# Side-chain replacements in a nanobody modelled against an SseB family protein

The target was an SseB family protein from Absicoccus, possibly a single domain of it.

Target sequence: MLRAVWLFFTRRVMSLTNQIQSYMQEPTKTKLADTLILLCQNSLWMPMTILPKSGIKKVPDELIKGDRSYIPLFTDRKEIKDAYYNEFFWVRVSLPDLVDQYDAFVIDPFTTNFVIEKDLIEVIRQSRKEE

Starting nanobody, numbered sequentially along the chain: QVQLVESGGGLVQAGGSLRLSCAASGSISDIDSMGWYRQAPGKQRELVAAINSGGKAVYADSVKGRFTLSRDNAKNTVYLQMNSLKPEDTAVYYCNVFGTRDYWGQGTQVTVSS

Computed backbone of the complex, before any changes:
């Protein structure tokens, strides 16, 4: 009884960053579901480049890994290397708002490096339709 | 919720200077990058300058070398120092916090007479 109650309370107070780290260390279906729920419920930091020509346009940075590119999103300022932080302009975003425009993300690429691609993006798209 | 209060606009002769201020309040933990835009009558709103919390700034080519954007993170305030003002700098200047739902000030008029 008491241990089950303790596990319930511990799970409910776990931070987004700690939840992602826990999933990445020991992946399970339950941890993945909890991670996606927390990701969609929290704001993330997105790096932006400002293009001065053609009316000054803000576009996200992209990280290239092999032949793929990913929109990097960060759970917390401490997950961002100082040199990278200082090179970009930063916006606060919600992942569900982005999944119609972009189809590949990496969460905390300098630490946990959690990749979100087609299958997980479709899960996020479907969860919005239930709202 | 973020509120933005702009100040420092007004009328100035060509070659003169003005200093604009924008103070942010409310949910300040969600603020990082801020900027100034301007809009002249009959024209589209354009980015003038932007700054991140680390102090890196970028400028539109038309103002580079004349305008300086700085910030005081303790006061959550950005400053646009505008030197060597020209009549073509006449516009309403808007403060902005970068986000998917950008927060905007109500604007301050800058008028540069010849």
């Amino acid at each position: 009884m008491l241990r089950a109650v303790w596990l319930f309370f511990t799970r409910r107070v776990m931070s987004l960053t700690n939840q992602i780290q826990s999933y990445m260390q020991e992946p399970t279906k339950t941890k993945l579901a909890d991670t996606l729920i927390l990701l969609c419920q929290n704001s993330l930091w997105m790096p932006m480049t400002i293009l001065p020509k053609s009316g000054i346009k803000k576009v996200p940075d992209e990280l290239i890994k092999g032949d793929r590119s990913y929109i990097p999103l960060f759970t917390d300022r401490k997950e961002i290397k100082d040199a990278y932080y200082n090179e970009f302009f930063w916006v606060r975003v919600s992942l569900p708002d982005l999944v119609d425009q972009y189809d590949a993300f990496v969460i905390d690429p300098f630490t946990t490096n959690f990749v979100i691609e087609k299958d997980l993006i479709e899960v996020i798209r479907q969860s919005r339709k239930e709202e | 919720q973020v509120q933005l209060v702009e100040s420092g606009g007004g009328l100035v002769q060509a070659g003169g200077s003005l200093r604009l201020s924008c103070a942010a309040s409310g949910s300040i933990s969600d603020i990082d990058s801020m900027g100034w835009y301007r809009q002249a009558p009959g024209k589209q709103r354009e980015l003038v300058a932007a700054i991140n919390s680390g102090g890196k700034a970028v400028y539109a080519d038309s103002v580079k070398g004349r305008f300086t954007l700085s910030r005081d993170n303790a006061k959550n305030t950005v400053y646009l120092q505008m030197n060597s003002l020209k009549p073509e700098d006449t516009a309403v200047y808007y403060c902005n916090v970068f986000g998917t739902r950008d927060y905007w000030g109500q604007g301050t008029q800058v008028t540069v007479s010849s």

All structures and outcomes described here were computed, and no affinity was measured.

1. Asp32Glu and Ser33Lys were made together in CDR1. Asp32 had rested against the target's Trp45, Tyr85 and Trp90 and hydrogen-bonded to Tyr85, while Ser33 had touched Phe89 and bonded to the Trp90 backbone. Predicted binding was greatly reduced, and the starting design remained the parent. No reliable pose emerged; one or both longer side chains may have crowded this aromatic surface.

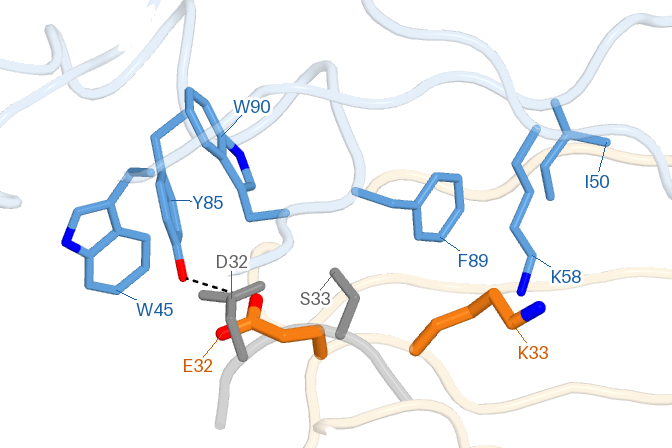
Asp32Glu and Ser33Lys near target Trp45, Tyr85, Phe89 and Trp90, with old side chains gray, new ones orange and target residues blue. The close-ups each come from a single predicted structure, whose polar contacts are dashed; a bond that most other predictions lack is treated as absent in the text.

2. Ser29Ala in CDR1 was paired with Thr100Leu in CDR3. Ser29 had grazed the target's Trp45, and Thr100 had lain against Val93. Predicted affinity rose, and this design became the parent. Ala29 stayed peripheral, whereas Leu100 reached both Val93 and Leu98 of the target. Added hydrophobic contact is a plausible cause, although neither replacement was tested alone and CDR2 contacts also changed.

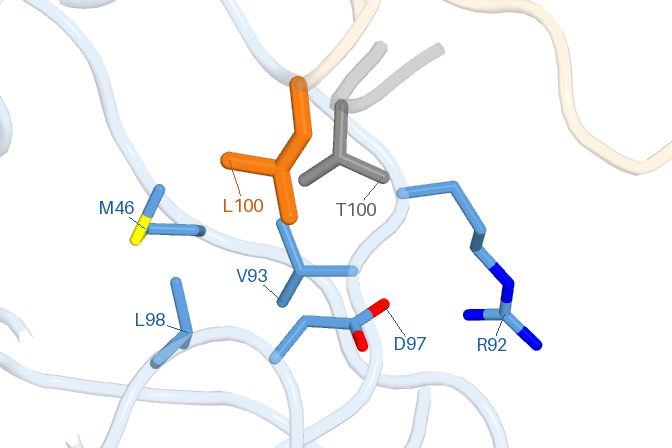
Thr100Leu beside target Val93 and Leu98.

3. Phe98Asp and Asp102Tyr altered CDR3, where Phe98 had sat against the target's Ile50, Lys58 and Phe89, and Asp102 had formed a salt bridge with Lys58. Computed binding went down sharply, so the parent was kept. The variant had no dependable pose. Placing a charge in a largely nonpolar site and removing the salt bridge could each have contributed.

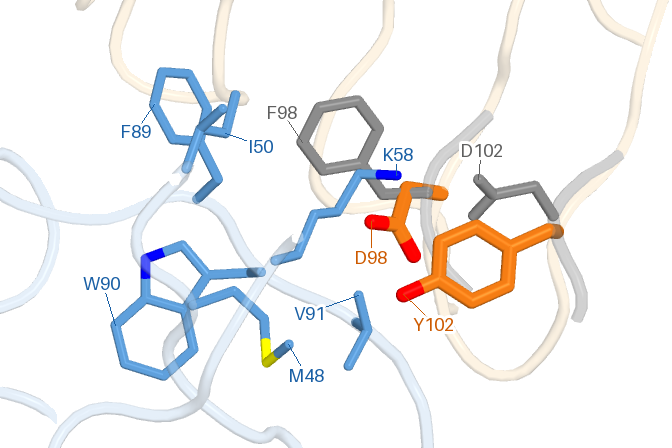
Phe98Asp and Asp102Tyr laid onto the parent's pose, near target Ile50, Lys58 and Phe89.

4. Leu100Tyr changed the CDR3 residue that touched the target's Val93 and Leu98. The variant was inferior by the score and was set aside. Tyr100 retained contact with target Leu98 and hydrogen-bonded to the Asp97 backbone, but left Val93. The new bond apparently did not make up for the fit of a smaller aliphatic side chain.

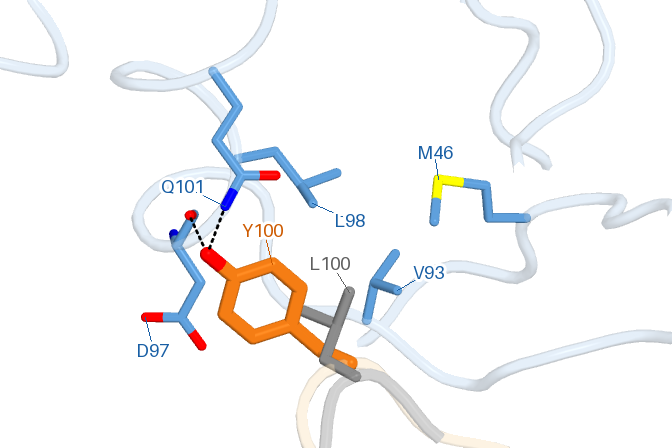
Leu100Tyr with target Val93, Asp97 and Leu98.

5. Ser53Phe replaced a CDR2 serine that had hydrogen-bonded to the target's Tyr85. Predicted binding was improved, and the replacement was carried forward. The backbones of both Phe53 and neighbouring Gly54 now bonded to Tyr85. Because the ring made no steady contact of its own, the benefit may have come from how the loop sat.

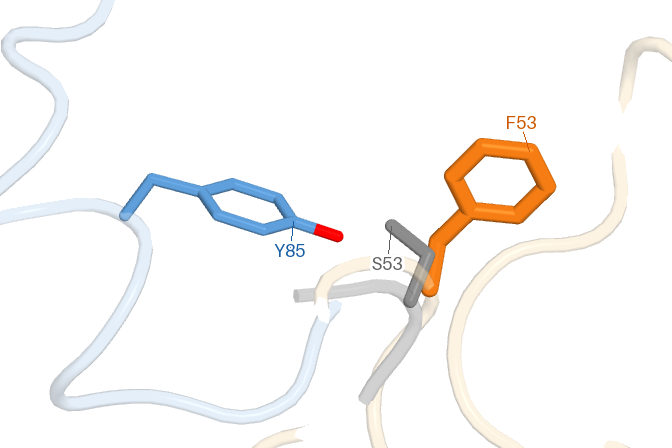
Ser53Phe next to target Tyr85.

6. Gly54Val and Lys56Leu were combined in CDR2. Gly54 had bonded to the target's Tyr85 through its backbone, and Lys56 had only skimmed Asn86, Glu87 and Phe89. Predicted affinity fell steeply, and neither replacement was kept. Val54 met Asn86 and Leu56 met Glu87 and Phe89, but binder positions 52, 53 and 54 all lost their hydrogen bonds to Tyr85. The turn may have depended on glycine's small size or backbone freedom.

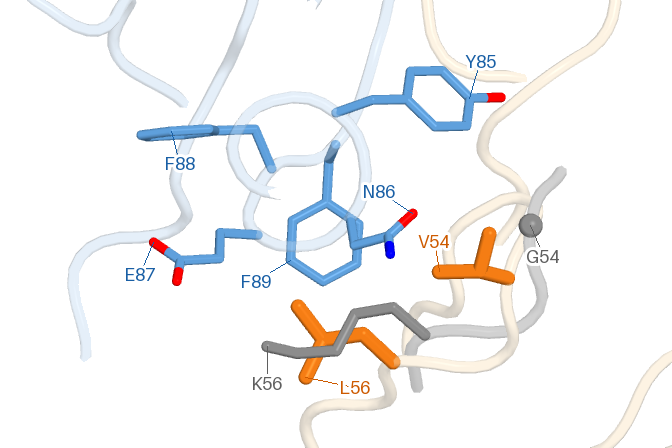
Gly54Val and Lys56Leu along target Tyr85, Asn86, Glu87 and Phe89.

7. Phe53Arg put a positive charge at the CDR2 position whose backbone bonded to the target's Tyr85. Predicted binding was essentially unchanged, and the parent retained Phe53. Arg53 made the same backbone bond, suggesting that an aromatic ring was not required here.

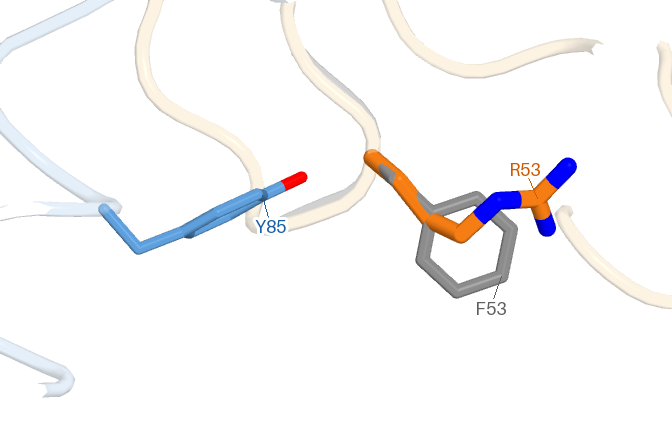
Phe53Arg beside target Tyr85.

8. Asp102Asn neutralised the CDR3 partner of the target's Lys58. Computed binding went down, and Asp102 stayed. Asn102 found no lasting contact with the target. Since the two side chains are similar in size, the lost salt bridge was the likely cause.

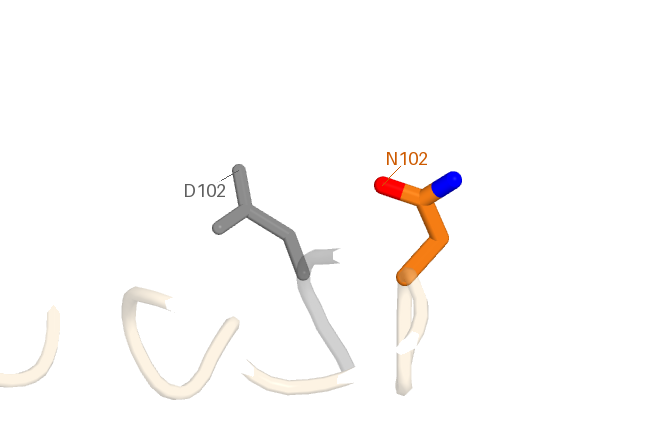
Asp102Asn with the parent laid onto the new pose, and no target residue close enough to be drawn.

9. Phe53Tyr in CDR2 accompanied Gly99Asn in CDR3. Phe53 had made its backbone bond to the target's Tyr85, and Gly99 had brushed Val91. The result was about level with the parent by the score and was not adopted. In a shifted pose, Tyr53 leaned on Tyr85 and Asn99 on Arg92, while the binder's Asn52 moved a hydrogen bond from the backbone of Tyr85 to that of Asn86. Gains and losses may have cancelled.

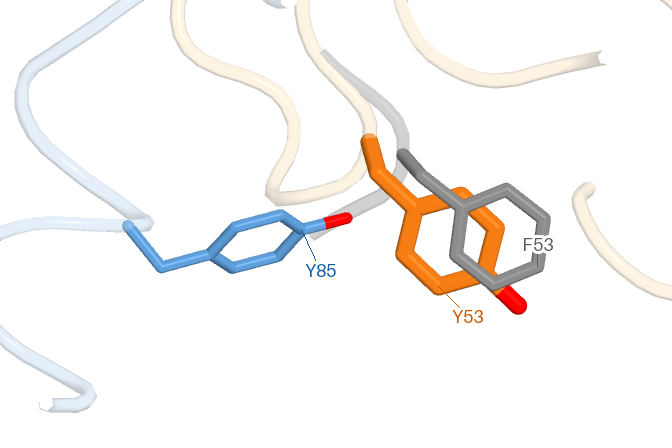
Phe53Tyr near target Tyr85.

10. Asn52Leu in CDR2 was made with Gly99Tyr in CDR3. Asn52 had hydrogen-bonded to the backbones of the target's Tyr85 and Phe88 and touched Tyr85 and Phe89; Gly99 lay at the edge of Val91. A large fall in predicted affinity left the parent in place. No credible pose was found. Leucine cannot make asparagine's side-chain hydrogen bonds, though the bulk of Tyr99 may also have interfered.

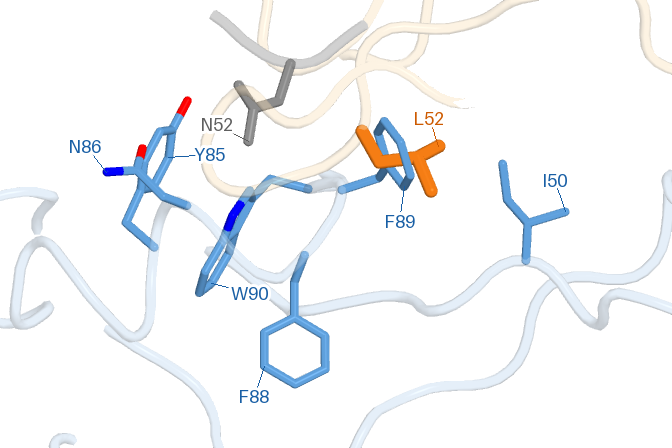
Asn52Leu laid onto the parent's pose, near target Tyr85, Phe88 and Phe89.

11. Phe98Pro exchanged the CDR3 ring that lay against the target's Ile50, Lys58 and Phe89. This design was far inferior by the score and was discarded. Pro98 touched only Val91. Proline was probably too short to fill the site, and may also have constrained the loop.

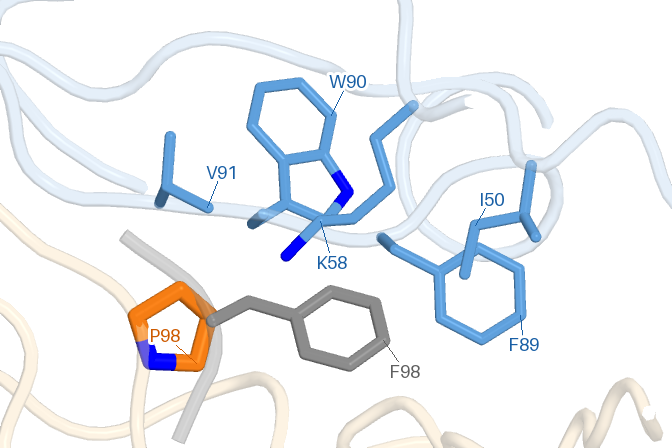
Phe98Pro among target Ile50, Lys58, Phe89 and Val91.

12. Gly54Phe added a ring at the CDR2 glycine whose backbone bonded to the target's Tyr85. Computed binding went down substantially, and the glycine was retained. Phe54 contacted Tyr85 and Asn86, but both it and the binder's Asn52 lost their bonds to Tyr85. This single replacement supported the inference from trial 6 that the turn accommodated bulk poorly.

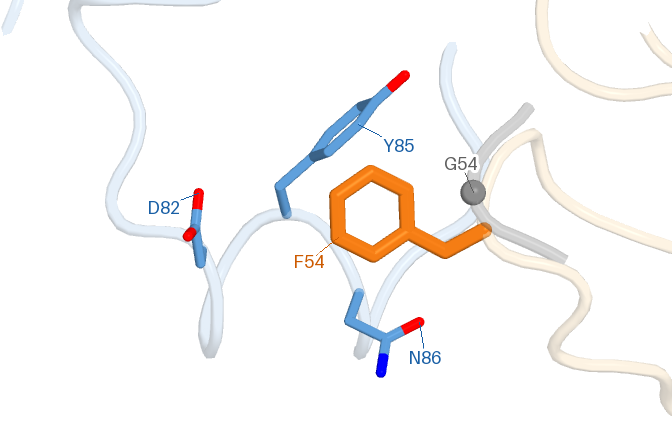
Gly54Phe against target Tyr85 and Asn86.

13. Lys56Phe in CDR2 was combined with Phe98Leu in CDR3. Lys56 had made only glancing contact with the target's Asn86, Glu87 and Phe89, while Phe98 had rested on Ile50, Lys58 and Phe89. Predicted binding was improved, making this the new parent. Phe56 spread across target residues Asn86 to Phe89, and the binder's Leu98 kept all three of its predecessor's partners. The Gly99 backbone also bonded to target Lys58, and framework Trp104 reached target Ile56. Broader packing probably helped, but the two replacements were not separated.

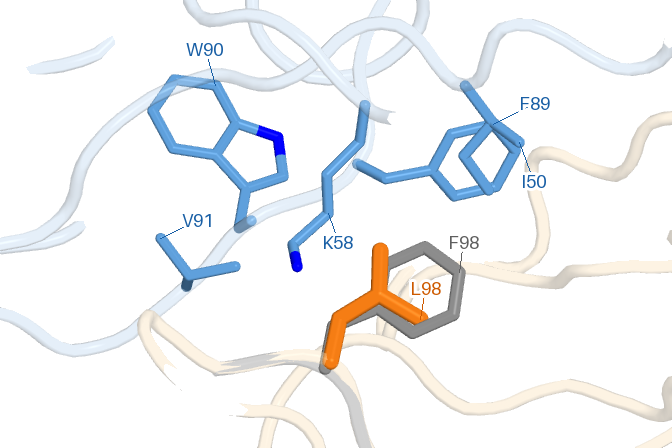
Phe98Leu with target Ile50, Lys58 and Phe89.

14. Ser33Tyr in CDR1 was paired with Gly54Met in CDR2. Ser33 had touched the target's Phe89 and bonded to the Trp90 backbone, and Gly54 had bonded to Tyr85. Predicted affinity fell markedly, and the pair was dropped. No pose could be assigned with confidence. Given trial 12, bulk at position 54 might have been enough, so the effect of Tyr33 remained uncertain.

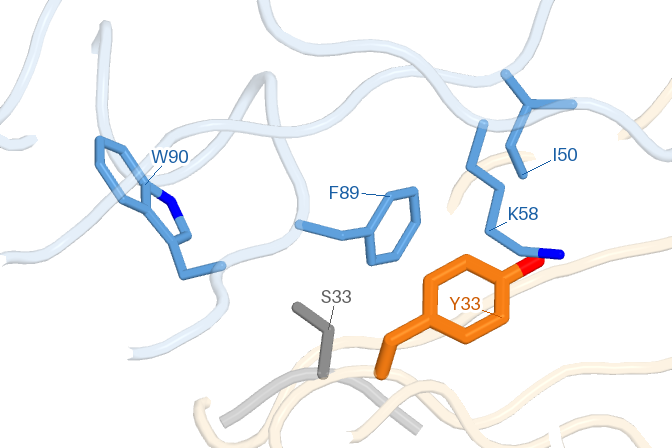
Ser33Tyr near target Phe89 and Trp90.

15. Leu98Ile and Leu100Pro changed two CDR3 leucines, the first in contact with the target's Ile50, Lys58 and Phe89, the second with the target's own Leu98. Predicted binding was reduced, and the parent stood. Ile98 traded Ile50 for Val91, Pro100 only grazed Val91 and Arg92, and the contacts gained by binder Gly99 and Trp104 disappeared. Branching near the backbone, proline's rigidity, or both may have displaced the loop.

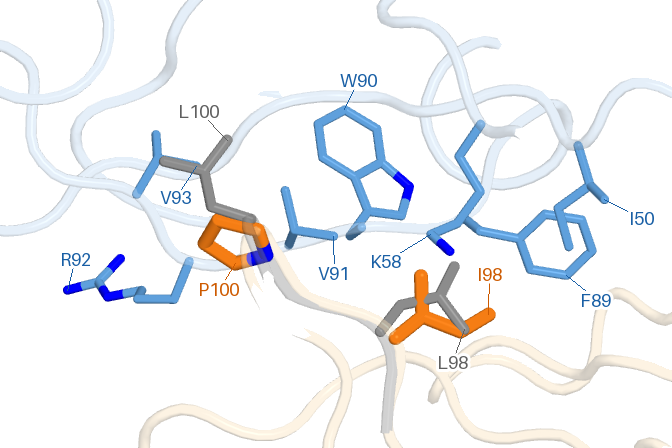
Leu98Ile and Leu100Pro near target Ile50, Lys58, Phe89, Val91 and Arg92.

The best design came from trial 13 and carried Ser29Ala, Ser53Phe, Lys56Phe, Phe98Leu and Thr100Leu. It was far superior to the starting nanobody by the score, with a confidently modelled interface.

Final sequence: QVQLVESGGGLVQAGGSLRLSCAASGSIADIDSMGWYRQAPGKQRELVAAINFGGFAVYADSVKGRFTLSRDNAKNTVYLQMNSLKPEDTAVYYCNVLGLRDYWGQGTQVTVSS

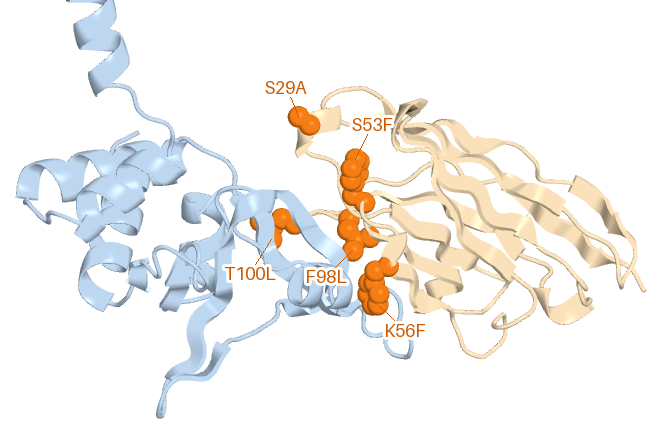
The whole final complex, with the target pale blue, the binder pale orange and side chains that differ from the start shown as orange spheres.

The predictions favored a binder that covered the target's Phe89 and its neighbours with hydrophobic side chains: leucine or phenylalanine at 98, leucine at 100 and, in combination with the binder's Leu98, phenylalanine at 56. Around these, binder Asn52 and the backbones of residues 53 and 54 hydrogen-bonded to the target's Tyr85 region, with position 53 accepting either phenylalanine or arginine. The acidic Asp102 was preferred opposite target Lys58. Binder Asp32 and Ser33 held the surface around Tyr85 and Trp90, though they were only ever changed alongside another residue. The salt bridge from binder Asp30 to target Arg92 and the framework contacts with target Ile50, Pro52 and Ile56 went untested.

The predictions disfavored bulk at binder position 54, proline at 98, tyrosine at 100 and loss of the charge at 102. Paired replacements also suggested avoiding longer side chains at 32 and 33, a nonpolar one at 52, a charge at 98 and proline at 100.